# Side-chain chemistry at a minibinder interface with a bacterial monooxygenase

The target was a protein from Pseudomonadota annotated as an antibiotic biosynthesis monooxygenase, and the sequence used may represent a single domain.

Target sequence: MPISIVSKLTCKDGKQAEMVLALKAMRTAVQENEPGTIFFLIHKCRKDPVAYYIVEQYADEEAGDAHGKSDAFKKSVDSLHEVVDKPPEHFSMDLIV

The starting design was a helical minibinder of 87 residues: SNLTPEGERIYKRMKEVAYEVILEELLAGGMEPDRAKRSAERLARATEGIVYMLFVFMQRDKTPPTDETMRATVREYLKPYIDEVLQ

Structure prediction before any mutation:
């Protein structure tokens, strides 16, 4: 059963360029190392200039768990925490259609 | 992955705290004890990435976390997931 996750990241004001670079690096690492990932897409919010959304989908719970435990994820968190204003919000969802 | 021995110890403790908080909340929500233990184990695995992010953010403040602050932080951020399991 595919698992979808939406993550909201709030960027520190003035760090948007650094945020985009870090998020692109995270996507590259996920694409290269995590074959259970269906998609991993990064969005800039139109309304809030410091809000970024990652929309992710994994083949099953195991693939999603593996992402959260991965060295690539931890390295990405380590690079992102300096440009993210507060811990991200996460919403986990089951795919219906 | 570049954690000091102290950081590794704190992160390990935060993972333990996450399980404990989840279990406490599931039991308080009326879940049968054996099911609550299994559900807490599953949810702790599912939220390990969130717990790692919380750990990194706590390390930023350079204030050593206490069990009290770890529990409060974990409870706040895991509450939506806990509530979803209790539905």
């Amino acid at each position: 059963m595919p698992i979808s996750i939406v993550s909201k990241l709030t960027c520190k004001d003035g760090k948007q360029a650094e945020m985009v670079l870090a998020l692109k690096a995270m996507r590259t690492a996920v694409q290269e190392n995590e074959p259970g990932t269906i998609f991993f897409l990064i969005h800039k919010c139109r309304k809030d200039p410091v809000a970024y959304y990652i929309v992710e989908q994994y083949a099953d719970e195991e693939a999603g768990d593996a992402h959260g435990k991965s060295d690539a994820f931890k390295k990405s968190v380590d690079s992102l925490h300096e440009v993210v204003d507060k811990p991200p919000e996460h919403f986990s969802m089951d795919l219906i259609v | 992955s570049n954690l000091t021995p102290e950081g590794e110890r704190i992160y390990k403790r935060m993972k333990e705290v996450a399980y404990e908080v989840i279990l406490e909340e599931l039991l308080a929500g009326g879940m049968e004890p054996d099911r609550a233990k299994r559900s807490a184990e599953r949810l702790a695995r599912a939220t390990e990435g969130i717990v790692y992010m919380l750990f990194v953010f706590m390390q930023r403040d350079k204030t050593p976390p206490t069990d009290e602050t770890m529990r409060a932080t974990v409870r706040e951020y895991l509450k939506p997931y806990i509530d979803e399991v209790l539905q």

The site comprised the target's helical surface from E61 to H81, the loop from V84 to P88, and the strand carrying H90. The binder faced it mainly with helix 2, supported by helix 3. All structures and binding outcomes described here came from computational prediction, and none was measured.

Each variant was built on, and compared with, the best design so far, called the baseline. Changed residues belong to the binder, and their contact partners to the target unless stated otherwise.

## Along helix 2

The first variant was R42N+F57R. R42 had formed salt bridges with E61 and D65, while F57 had rested against H81, V84, K86, P87 and P88. The pair was predicted to be harmful, and no reliable binding arrangement emerged. Either the lost charge pairing or a charged group on a largely nonpolar loop could have been responsible.

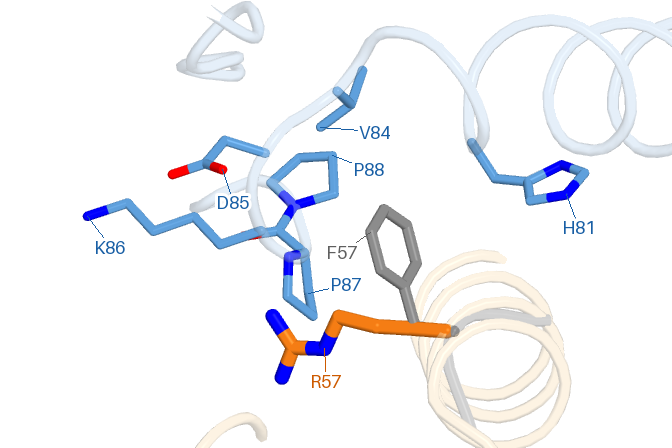
F57R, overlaid on the baseline pose near H81 and V84 to P88, with the old side chain gray, the new one orange and target residues blue. Each close-up shows one of several predicted models, with close polar atoms joined by dashes; the discussion ignores those that don't recur across predictions.

R60M replaced an arginine that lay against H81 and hydrogen-bonded to the backbone of H81 and V84, close to the like-charged K12. This change was predicted to be harmful, leaving the binder's placement uncertain. Methionine's side chain cannot donate hydrogen bonds, and their loss probably outweighed any relief of repulsion.

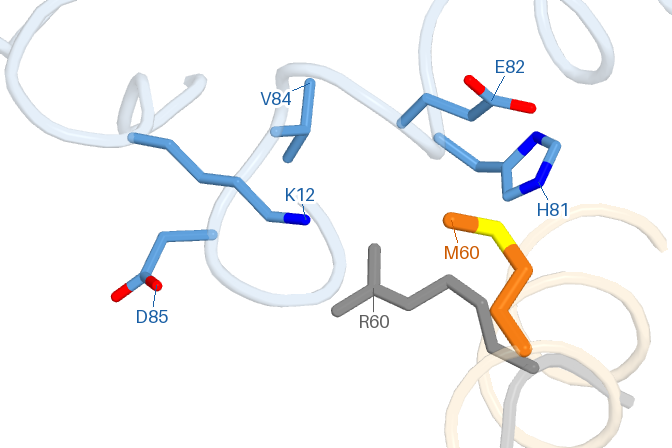
R60M, overlaid on the baseline pose near K12, H81, V84 and D85.

In R45K+Y52R, the original arginine had only grazed D65 and K69, whereas the tyrosine had leaned on K74 and V77 and hydrogen-bonded to D78. The combination was predicted to be harmful, again without a dependable model of the complex. Losing the aromatic ring was a plausible cause, although the two changes were not separated.

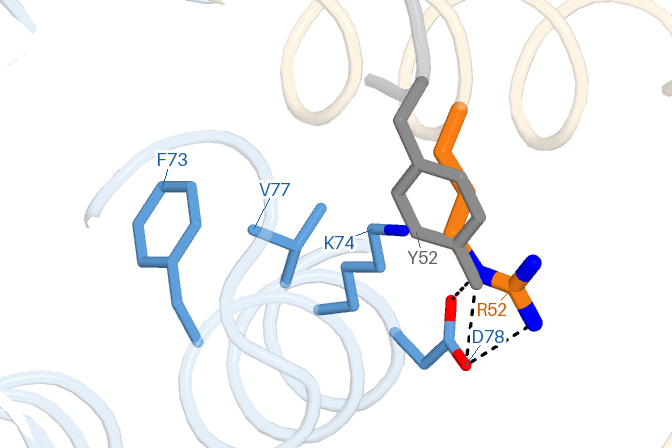
Y52R beside target residues F73, K74, V77 and D78.

R42A removed the side chain that paired with E61 and D65. Alone, it was predicted to be harmful, and the binder could not be placed with confidence. A positive charge facing this acidic patch apparently helped to anchor the starting design.

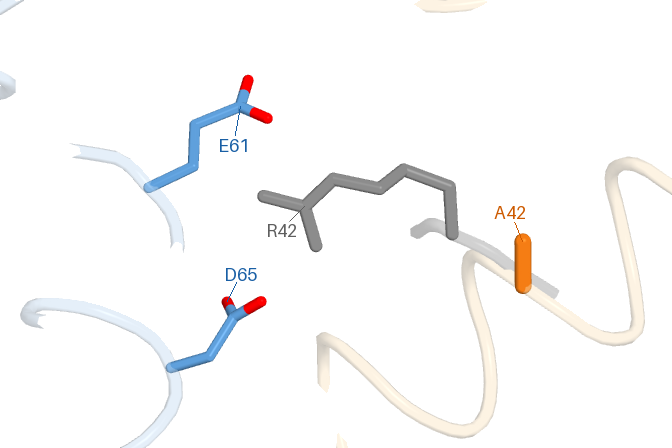
R42A beside target residues E61 and D65.

F57N exchanged the ring lying across H81 and the V84 to P88 loop for a small amide. The exchange was predicted to be harmful and yielded no trustworthy complex. Like arginine, asparagine was probably too polar to cover the valine and prolines well.

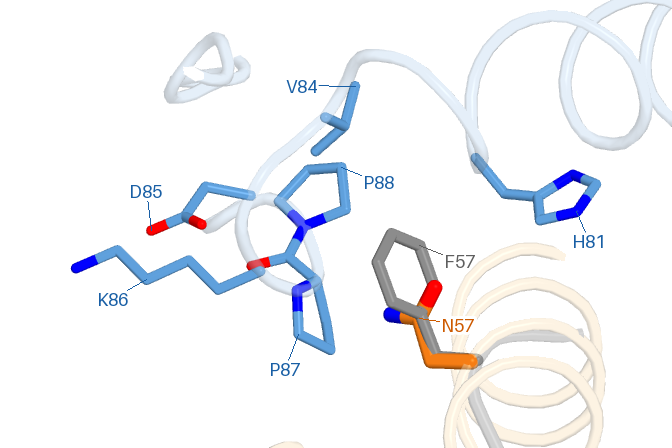
F57N, overlaid on the baseline pose near H81 and V84 to P88.

## The target's strand and the surface around V77

P80R, in helix 3, replaced a proline that had no consistent contact with the target. It was predicted to be helpful and entered the baseline. The arginine hydrogen-bonded to the backbone of H90 and lay against F91, suggesting that its length brought the strand within reach. Removing a proline may also have steadied the helix.

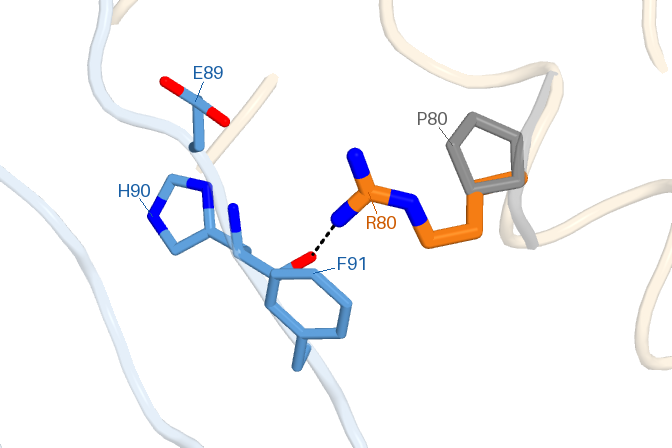
P80R beside target residues E89, H90 and F91.

M53W altered the middle of helix 2, where methionine had touched V77, P88 and H90. The change was predicted to be very helpful and was carried forward. Tryptophan kept V77 and P88, gave up H90, and reached L9, L80, H81 and V84, so its broad ring probably filled a mostly hydrophobic pocket more completely.

The rest of the binder adjusted: Y52 gained contact with F73, F57 traded H81 for D85, and R42 lost its salt bridge with D65.

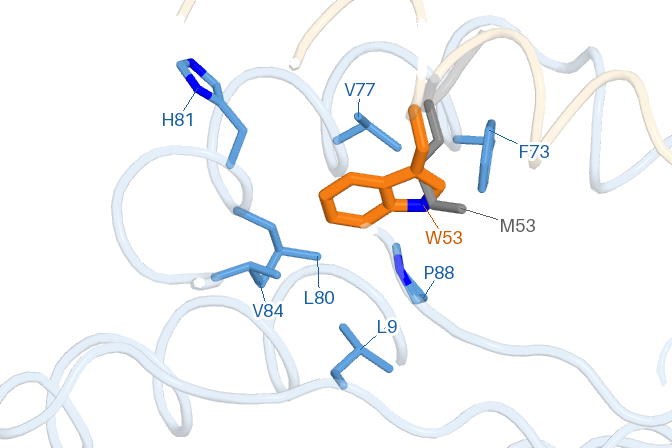
M53W among target residues L9, F73, V77, L80, H81, V84 and P88.

## The rim and center of the interface

R42L+E48F made two charged positions hydrophobic. In this baseline R42 only brushed E61, and E48 rested against K69. Together the changes were predicted to be very harmful. Leucine found no lasting partner, while phenylalanine still touched K69. These modest contact differences did not explain the size of the loss, although removing charges opposite a charged rim may have contributed.

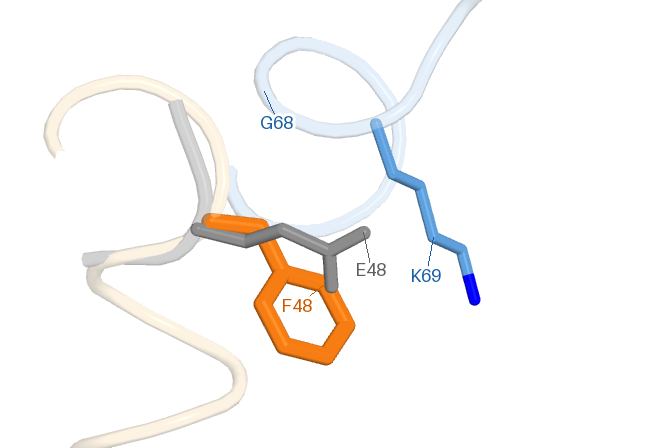
E48F beside target residues G68 and K69.

Y11F+I50V trimmed a helix 1 tyrosine that lightly touched K74 and an isoleucine that lay against H90. The variant was predicted to be harmless, with no clear gain, and was not kept. Both contacts survived, and the binder's R42 regained its salt bridge with D65. Neither the hydroxyl nor the extra carbon seemed essential.

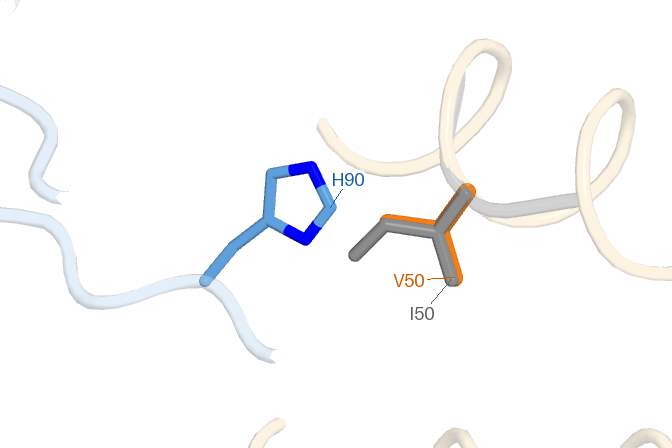
I50V beside target residue H90.

E84D shortened an acidic helix 3 residue with no stable partner on the target. It was predicted to be harmless, and the baseline stood. Aspartate likewise made no steady contact, as might be expected when the same charge stays outside the interface.

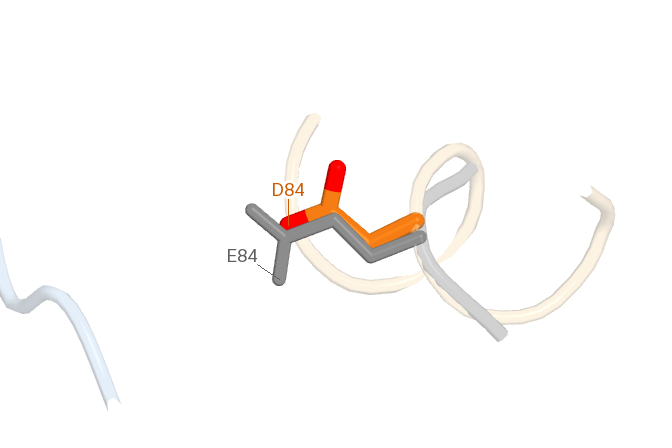
E84D, with no target residue close enough to be drawn.

W53R+R80K replaced both the tryptophan in the pocket lined by L9, V77, L80 and V84 and the arginine that met H90 and F91. The result was predicted to be very harmful, with no credible bound arrangement. Burying a charge in that pocket was the likelier cause, but lysine may also have been a poorer partner for the strand.

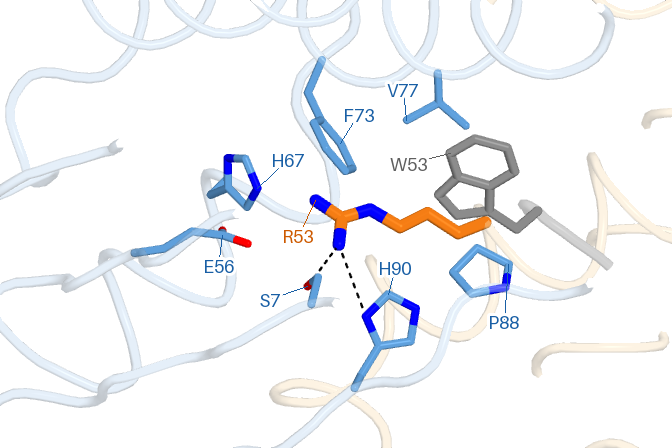
W53R among target residues including F73, V77, P88 and H90.

G49Y added a large ring where glycine had made a backbone-to-backbone hydrogen bond with G68. It was predicted to be harmless, though no better, and was set aside. Tyrosine reached I5, F73 and H90 in place of that bond. Elsewhere on the binder, E48 gained a salt bridge with K69 and F57 regained H81, while Y52 no longer rested against D78. Gains and losses may have roughly cancelled.

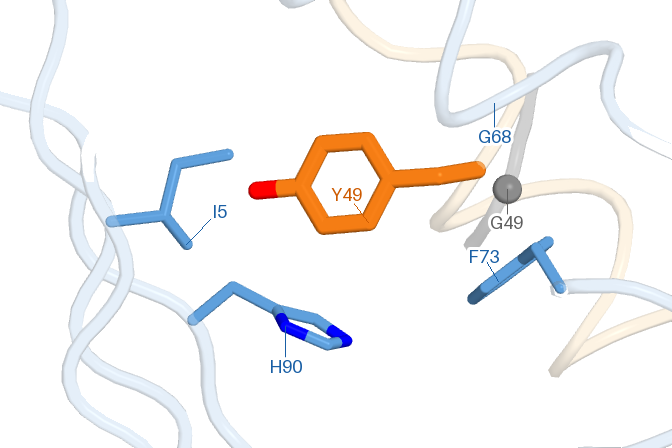
G49Y among target residues I5, G68, F73 and H90.

## The target's helical face and the flanking contacts

Y52L replaced the tyrosine that spanned F73, K74, V77 and D78 and hydrogen-bonded to D78. This single change was predicted to be very harmful. Leucine retained F73, K74 and V77 but lost D78 entirely, and the binder's W53 lost touch with L9. Hydrophobicity alone seemed insufficient here, with the ring and its hydroxyl probably helping to seat the neighboring tryptophan.

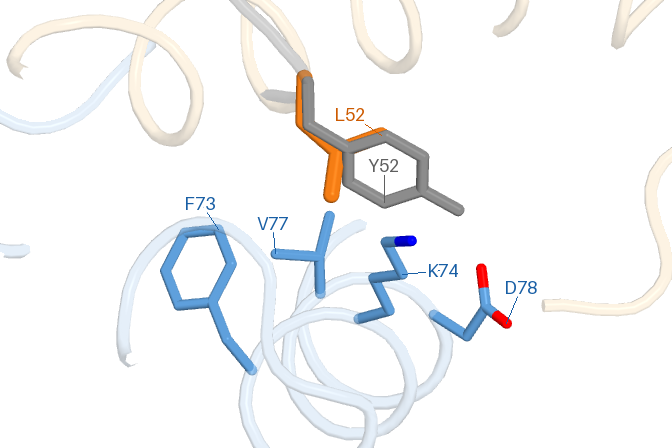
Y52L beside target residues F73, K74, V77 and D78.

Y77H substituted a smaller ring for the helix 3 tyrosine lying against P87. The substitution was predicted to be harmless, and the baseline was retained. Histidine kept the contact, suggesting that either flat ring could cover the proline.

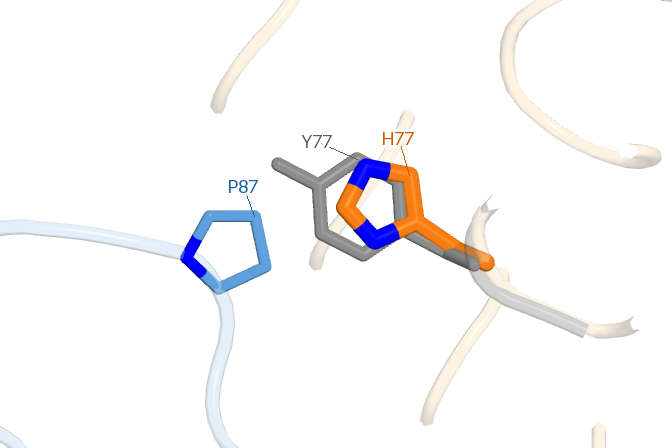
Y77H beside target residue P87.

E48Y+Y52D changed the glutamate next to K69 along with the tyrosine bonded to D78. The pair was predicted to be very harmful, and the binder adopted a different pose. Y48 now lay against D65, hydrogen-bonding to its side chain and to the backbone of E61 and D65, while D52 touched G68 and F73. Aspartate lacked tyrosine's reach and may have been repelled by D78, although its effect was not isolated.

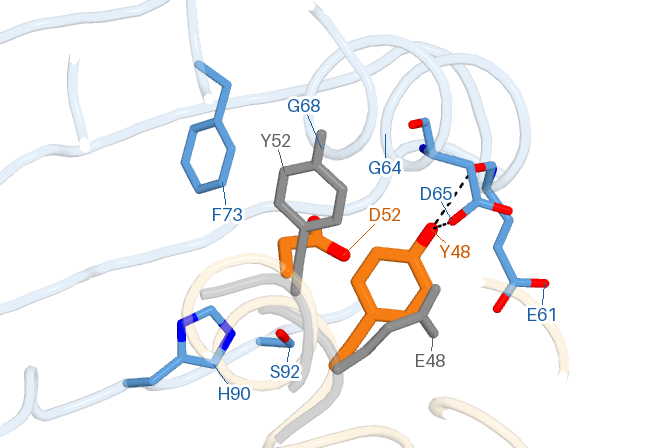
E48Y+Y52D with target residues including E61, D65, G68 and F73.

R38E+Y81Q reversed the charge of a helix 2 residue with no regular target contact and replaced a helix 3 tyrosine that rested on H90 and hydrogen-bonded to its backbone. The variant was predicted to be helpful and became the baseline. Glutamine kept the hydrogen bond without the ring contact, and E38 remained unengaged. The contacts did not account for the gain, and neither change could be credited alone.

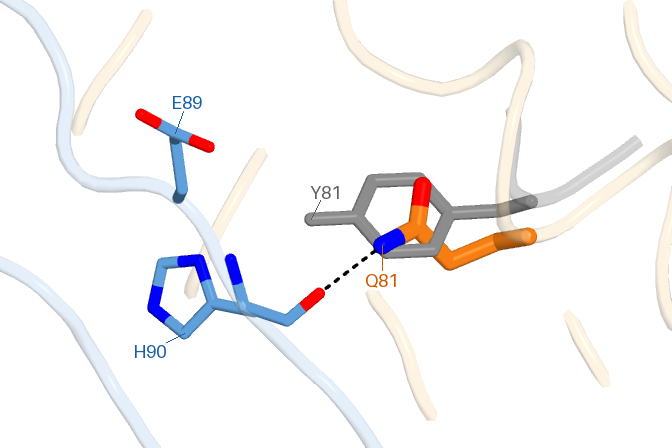
Y81Q beside target residues E89 and H90.

## What the predictions favored

The best design overall carried R38E+M53W+P80R+Y81Q. It was predicted to bind far better than the starting design, with a confidently modelled interface.

Final sequence: SNLTPEGERIYKRMKEVAYEVILEELLAGGMEPDRAKESAERLARATEGIVYWLFVFMQRDKTPPTDETMRATVREYLKRQIDEVLQ

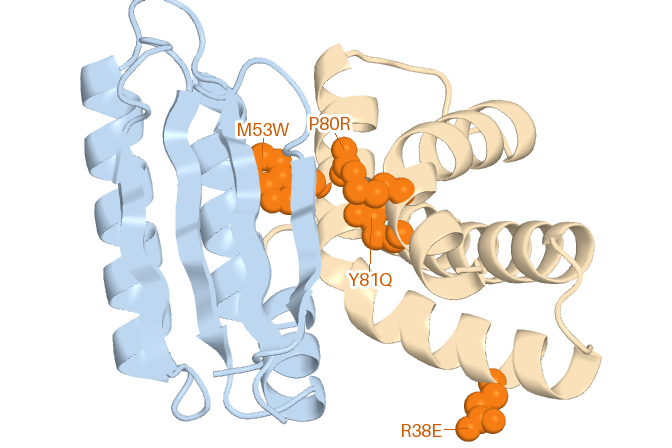
The final complex, with the target pale blue, the binder pale orange and side chains that differ from the start shown as orange spheres.

The predictions favored an aromatic core on binder helix 2. Position 53 did best with tryptophan in the pocket formed by L9, V77, L80, H81, V84 and P88. Position 52 called for tyrosine, which covered F73, K74 and V77 while bonding to D78, and position 57 for phenylalanine against the loop around P87.

Around this core, the models favored arginine at 42 facing the acidic E61 and D65, arginine at 60 bonding to the backbone from H81 to D85, and hydrogen bonds from R80 and Q81 to the backbone of H90. Binder positions 11, 49, 50, 77 and 84 tolerated the changes tried without clear benefit.

The predictions argued against charged or small polar residues in the aromatic core, an aliphatic substitute for Y52, and removal of the arginine at 42 or 60.